Scientist: The surface this minibinder covers on MT3158, an uncharacterized protein from Mycobacterium tuberculosis, combines loops carrying hydrophobic side chains with helical stretches bearing lysine and arginine.

The target sequence is: MVRETRVRVARVYEDIDPDDGQRVLVDRIWPHGIRKDDQRVGIWCKDVAPSKELREWYHHQPERFDEFASRYQEELHDSAALAELRKLTGRSVVTPVTATRHVARSHAAVLAQLLNGR

The starting binder, 66 residues long, is: QKEAQEKEDEDDAEDLAWILEDMIQEDPKAIYGYKGRRKFYGEIYSPEVLDLVDEHYEGLKKKYLQ

Co-folded model of the target and the binder:
């Protein structure tokens, strides 16, 4: 069976792709330059973001990505916010979006893999 | 409820101050751009959060302007 991706990931600043389905901003801090009614945000799910401690520990240190992903997944273990995101994936494609420039090494990429691995 | 909101406001203000300091470290002239950034954040965050960010910004001025 060919594995199909139900969850995509993008930078919030990128143009909306028709295949994005429901875009969800997964950053704790609102992205600079994005107006509150900007459609590229979709839903702001700030409670799924990594803790302040984890974000500060990881900041500008992409070599830590494997440990970051492990610690973030531990934070998400009983997350109601993650549970809500999982419910959305049952209805449509969901695209976590983030202001982070290195999307592949971001919390949004971790979320996308978790949601796809259901 | 009121204590939980005050804690969230403090956390938000600390996050915004952390971003401001990061910007200043990358470009010291960013400290002069606070008024514009404060106006932007005012469209998203409450006045209570912005007042707390102002306090953090005073500390940043002491750290980076002298």
């Amino acid at each position: 069976m060919v594995r199909e991706t139900r969850v995509r990931v993008a930078r919030v600043y990128e143009d909306i792709d028709p295949d994005d389905g429901q875009r969800v901003l997964v950053d704790r801090i609102w992205p600079h330059g994005i107006r509150k009614d900007d459609q590229r945000v979709g839903i702001w799910c700030k409670d799924v973001a990594p803790s302040k401690e984890l974000r500060e520990w990881y900041h500008h240190q992409p070599e830590r990505f494997d440990e970051f992903a492990s610690r973030y997944q531990e934070e998400l273990h009983d997350s109601a916010a993650l549970a809500e995101l999982r419910k959305l994936t049952g209805r449509s494609v969901v695209t976590p979006v983030t202001a982070t420039r290195h999307v592949a090494r971001s919390h949004a990429a971790v979320l996308a893999q978790l949601l796809n691995g259901r | 409820q009121k204590e939980a909101q005050e804690k969230e406001d403090e956390d938000d203000a600390e996050d915004l101050a952390w971003i401001l300091e990061d910007m200043i470290q990358e470009d010291p002239k960013a400290i002069y751009g606070y008024k514009g950034r404060r106006k932007f954040y005012g469209e998203i965050y409450s006045p209570e959060v912005l007042d707390l960010v102002d306090e953090h910004y005073e500390g940043l001025k002491k750290k980076y302007l002298q």

How do they fit together?

Colleague: The binder's first helix runs past target R28, I29 and residues from K46 to H59, while its second helix covers the target loop from W30 to K36. All the structures and binding changes here are computational predictions rather than experimental observations.

Scientist: What does L16->I do in the binder's first helix?

Colleague: The modelled interaction gets slightly stronger, and this design becomes the current lead. Leucine only grazes target I29, whereas isoleucine rests against it, so branching nearer the backbone may fit better here. Elsewhere, binder D22 gains a hydrogen bond to target H60, and binder D15 loses its salt bridge to target K52.

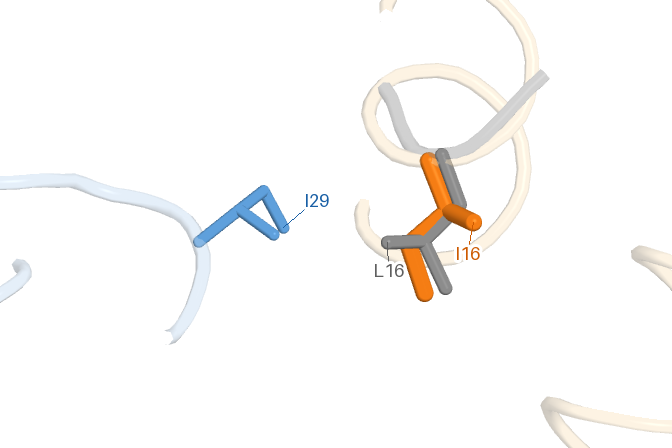
L16->I beside target I29, with the old side chain gray, the new one orange and target residues blue. Only one of the repeated predictions is pictured each time, with dashes for its possible hydrogen bonds; the discussion ignores those that don't recur across predictions.

Scientist: And E14->D, on the same helix?

Colleague: Predicted binding is about the same, so the lead stays. Either acid reaches target K52 to form a salt bridge, which suggests that length matters little here. Binder R37 loses its hydrogen bond to target H32 at no evident cost.

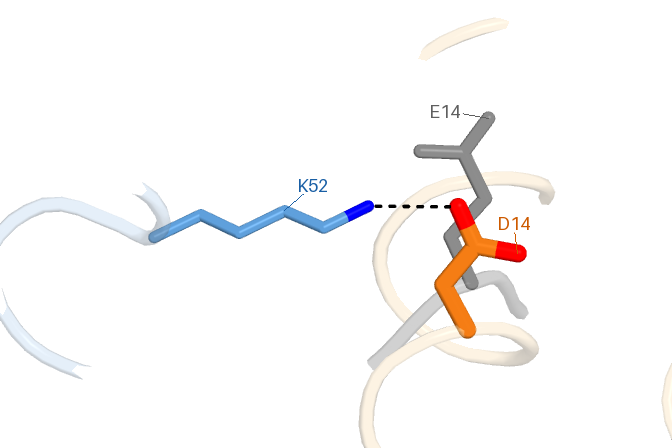
E14->D with target K52.

Scientist: What about Y45->V, in the loop after the binder's second helix?

Colleague: The modelled interaction hardly changes, and the replacement is not kept. Tyrosine lies against target I29, W30 and W44 and hydrogen bonds to the W30 backbone, while valine makes no lasting contact. Binder D11 gains a salt bridge to target K52, but binder E8 loses its own to target K46, so the contacts don't readily explain the tolerance.

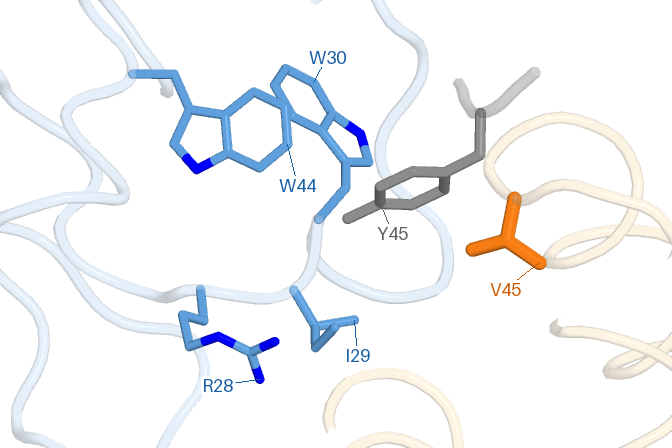
Y45->V with target R28, I29, W30 and W44.

Scientist: Suppose Q1->S, D11->E and E14->D come together.

Colleague: That design is predicted to bind more tightly, and all three replacements enter the current lead. Binder position 1 has no stable target contact either way. On the first helix, E11 forms a salt bridge with target R28, which the shorter aspartate only brushed, while D14 gives up the bridge to target K52. The longer reach at 11 is a plausible reason, but this design doesn't isolate it.

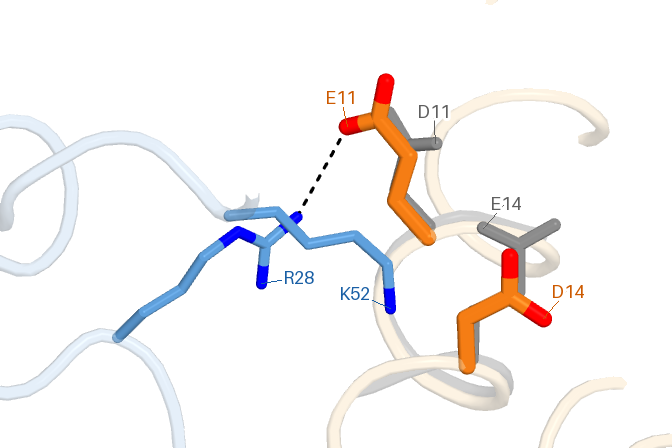
D11->E and E14->D with target R28 and K52.

Scientist: How does I19->F fare, farther along that helix?

Colleague: It is predicted to bind far more weakly, so isoleucine stays. Both side chains touch target I29, but with phenylalanine, binder D15 and I16 lose their packing against I29, and binder W18 comes off target H59. The ring probably crowds a spot where neighbours need to sit close.

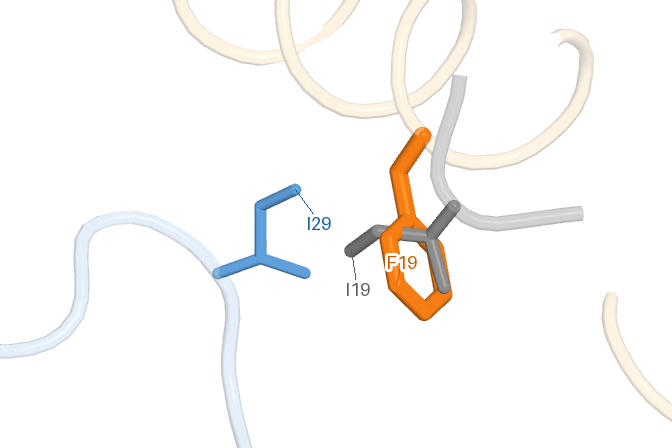
I19->F with target I29.

Scientist: What happens with D12->E, also in the first helix?

Colleague: The modelled interaction gets much weaker, and the lead keeps D12. Aspartate pairs with target R28, whereas glutamate pairs with target K46. The salt bridges from binder E8 to K46 and binder E11 to R28 also disappear. The charge is unchanged, but one extra methylene seems to upset the surrounding network.

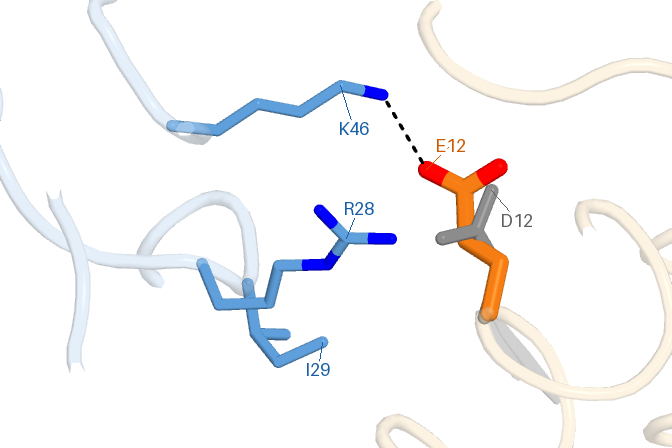
D12->E with target R28, I29 and K46.

Scientist: And D12->Y, D22->H and Y45->T in one design?

Colleague: By the model, it is far less likely to bind, and none of them is kept. In the lead, binder D12 pairs with target R28, binder D22 hydrogen bonds to target H59 and H60, and binder Y45 lies against target I29 and W30. The altered binder cannot be placed reliably, so I can't describe new contacts or blame a single replacement.

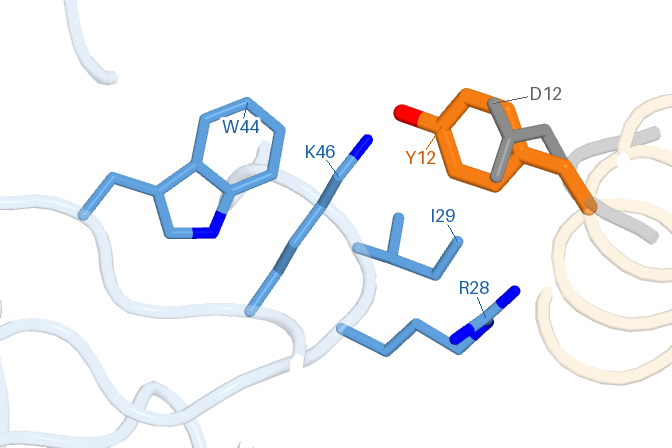
D12->Y with target R28, I29, W44 and K46.

Scientist: On the binder's second helix, what does F40->H do?

Colleague: Predicted binding weakens, so phenylalanine remains. It spreads across target W30, P31, H32 and G33, while histidine touches H32 and hydrogen bonds to the P31 backbone. Binder D22 also lets go of target H59, and binder W18 of target E56. The new contacts may not make up for the reduced coverage of the loop.

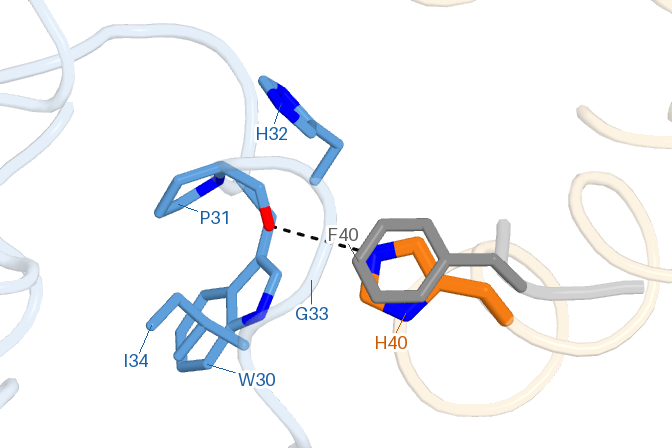
F40->H with the target loop from W30 to I34.

Scientist: And F40->E?

Colleague: That is predicted to bind about as well as the lead, which keeps F40. Glutamate trades the ring's packing for hydrogen bonds to target H32 and the G33 backbone, and binder E43 gains a salt bridge to target R35. These polar contacts may compensate. Binder W18 and D22 lose the same contacts as with histidine, so those losses alone can't explain the histidine result.

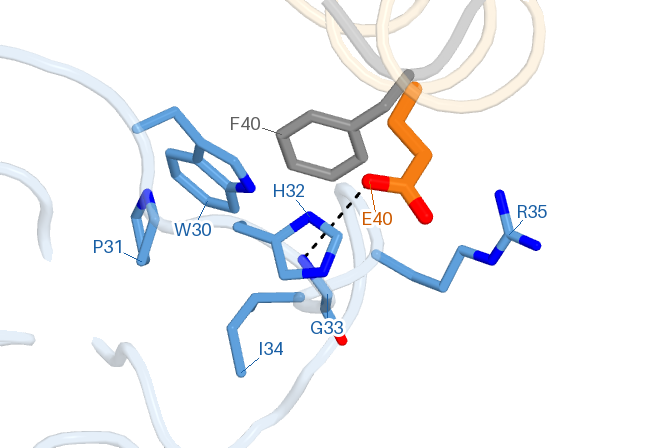
F40->E with the target loop from W30 to R35.

Scientist: Back on the first helix, what about W18->M?

Colleague: The modelled interaction gets stronger, making this the current lead. Tryptophan leans on target E56 and H59, and methionine keeps only H59. Meanwhile, binder E11 settles against target R28 and K52 and gains a salt bridge to R55. A slimmer, flexible side chain may let the helix seat better against those basic residues.

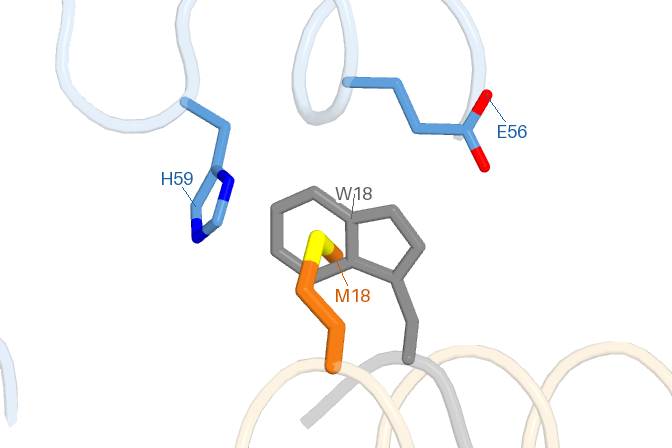
W18->M with target E56 and H59.

Scientist: How does E8->D turn out, earlier in that helix?

Colleague: The design is predicted to bind more weakly and is set aside. Glutamate forms a salt bridge with target K46, while aspartate has a backbone hydrogen bond with target R28 instead, probably being too short for the bridge. Binder M18 also loses its packing with target H59, and binder D22 its hydrogen bond to target H60.

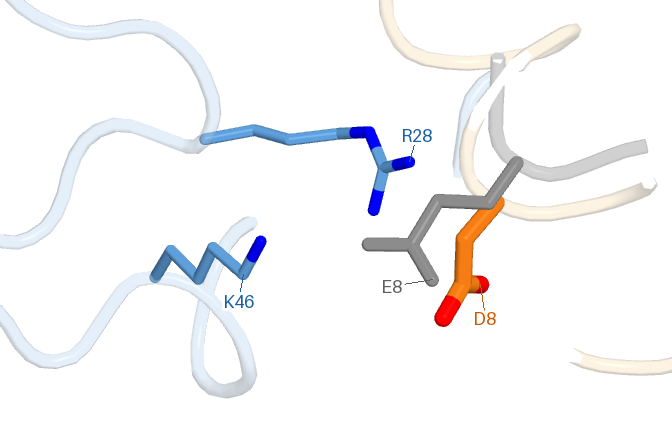
E8->D with target R28 and K46.

Scientist: What about D15->T, in the middle of the helix?

Colleague: Modelled binding becomes far weaker, so D15 stays. Aspartate forms salt bridges with target R28 and R55 while touching I29. Threonine still touches I29 and hydrogen bonds to R55, but it is neutral, and binder E11 loses its bridge to R55 too. A negative charge between these arginines appears important.

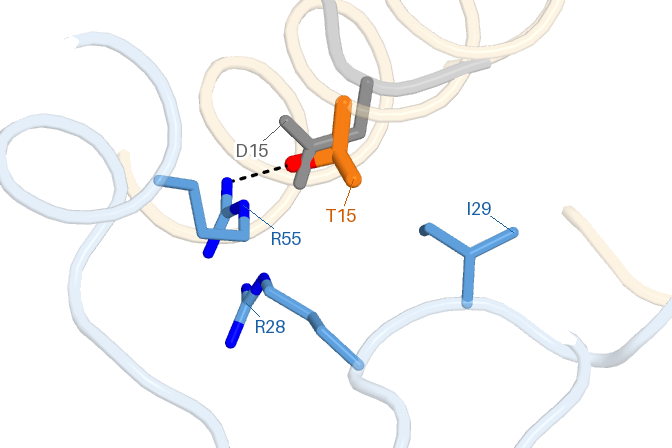
D15->T with target R28, I29 and R55.

Scientist: What does reversing a charge with E43->K do on the second helix?

Colleague: It leaves predicted binding essentially level, and the lead is unchanged. Either side chain only skims target K36, which probably leaves the charge little to act on.

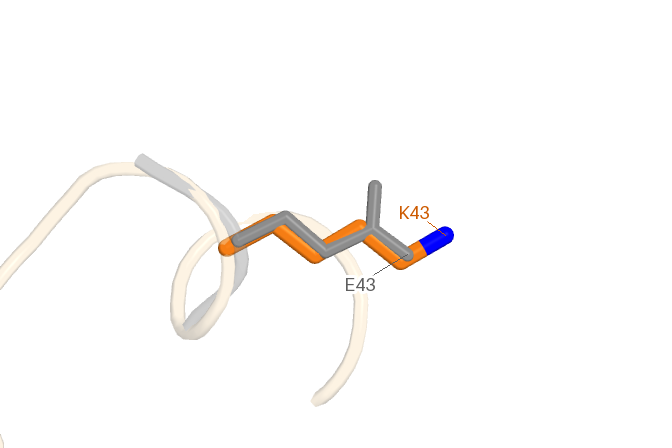
E43->K, with no target residue near enough to be drawn.

Scientist: And R37->F, on that same helix?

Colleague: This design is predicted to bind more tightly and becomes the current lead. Both residues lie against target H32, but with phenylalanine, binder Y41 gains packing against target I29 and hydrogen bonds to the backbone of target W30 and H32. The uncharged ring may help that tyrosine, one turn away, settle onto the loop.

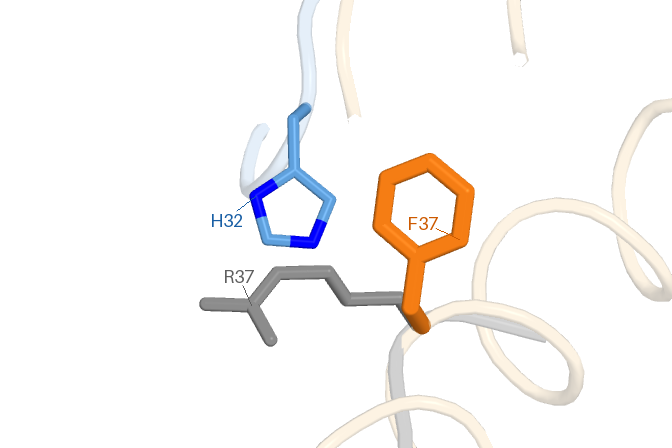
R37->F with target H32.

Scientist: What comes of combining D14->E, G33->E and E43->P in the binder?

Colleague: The modelled interaction holds about steady, and none is carried forward. On the first helix, either acid at 14 pairs with target K52 while sitting near the like charge of target E56. On the second, position 33 has no lasting target contact either way, and P43 gains a backbone hydrogen bond with target K36. Binder Y41 shifts its packing from target I29 to W30. Small effects could be cancelling.

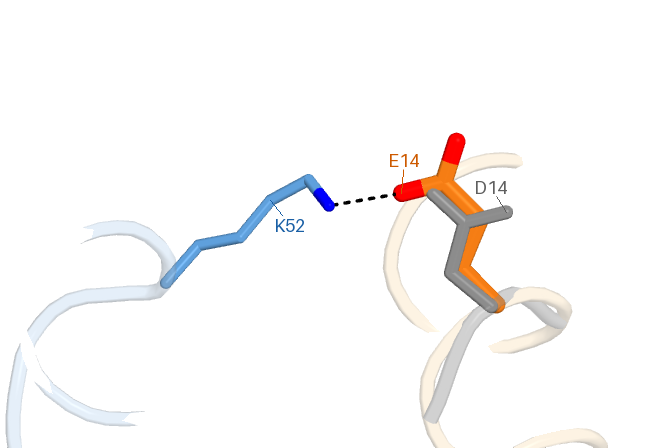
D14->E with target K52.

Scientist: How about E11->Y in the first helix?

Colleague: By the model, it is about as likely to bind, so E11 stays. Tyrosine gives up the salt bridges to target R28 and R55, but still rests against K52 and makes a backbone hydrogen bond with R28. Binder Y45 also gains packing with target W30. Charge at 11 therefore seems replaceable by other contacts.

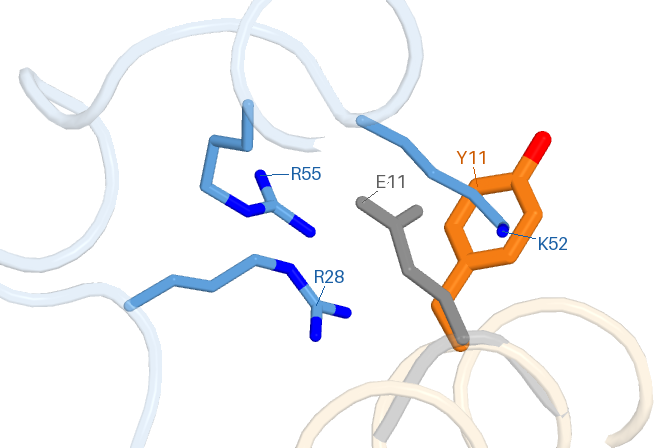
E11->Y with target R28, K52 and R55.

Scientist: What does E43->K do now that the lead carries F37?

Colleague: Again predicted binding scarcely moves, and glutamate is retained. It has no stable target contact here, and lysine only brushes target K36, as fits a position at the rim of the interface.

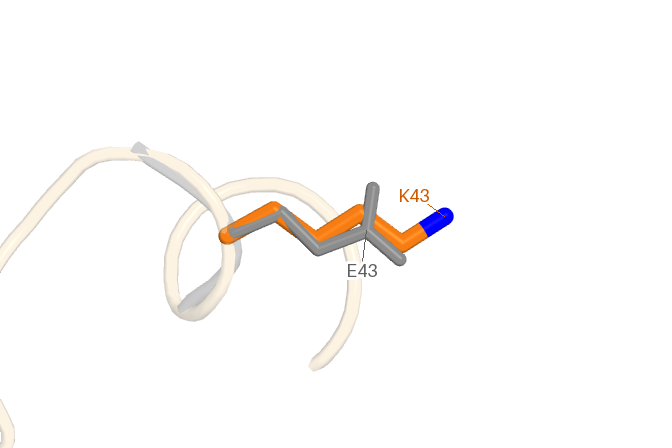
E43->K, with no target residue within drawing distance.

Scientist: And the loop replacement Y45->V on this lead?

Colleague: The modelled interaction gets slightly weaker, so tyrosine stays. Valine loses the packing against target I29 and the hydrogen bond to the W30 backbone, although binder Q25 gains a hydrogen bond to target H60. The same replacement was neutral earlier, suggesting a small contribution that depends on the rest of the binder.

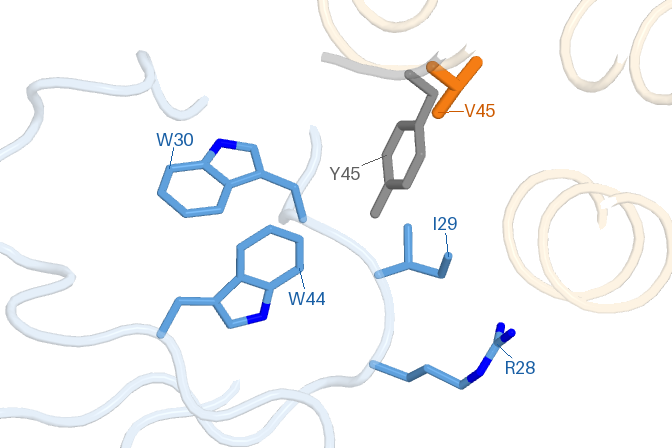
Y45->V near target R28, I29, W30 and W44.

Scientist: Which design ranks highest overall?

Colleague: The one carrying Q1->S, D11->E, E14->D, L16->I, W18->M and R37->F. It is predicted to bind far more tightly than the start, with a confidently modelled interface.

Its sequence is: SKEAQEKEDEEDADDIAMILEDMIQEDPKAIYGYKGFRKFYGEIYSPEVLDLVDEHYEGLKKKYLQ

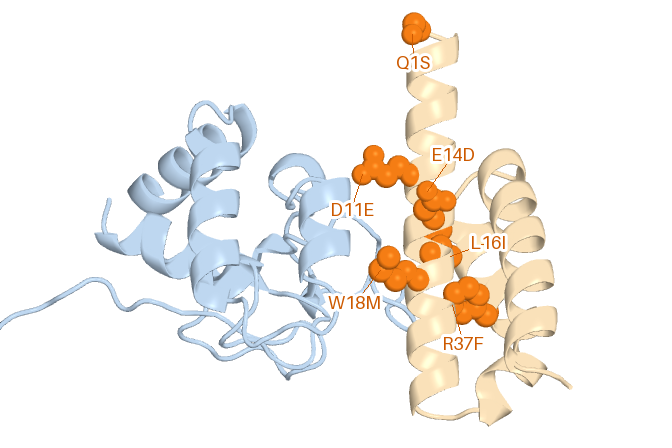
The whole final complex, with the target pale blue, the binder pale orange and side chains that differ from the start as orange spheres.

Scientist: So what does this target want from a binder?

Colleague: The predictions favor acids of particular lengths facing its basic patch: glutamate at binder position 8 for target K46, aspartate at 12 for target R28, and aspartate at 15 for target R28 and R55. They favor isoleucines at binder 16 and 19 against target I29, and methionine over tryptophan at 18 beside target H59. Binder D22 hydrogen bonds to target H59 and H60, though no design changes it alone.

Over the target loop from W30 to I34, they favor phenylalanine at binder 37, with binder Y41 bonding to the loop's backbone, and either phenylalanine or glutamate at 40. Binder Y45 adds a little at most, and positions 11, 14 and 43 tolerate the alternatives tried. The changes they argue against in the binder are shortening E8, lengthening D12, removing the charge of D15, and placing a bulky ring at 19 or histidine at 40.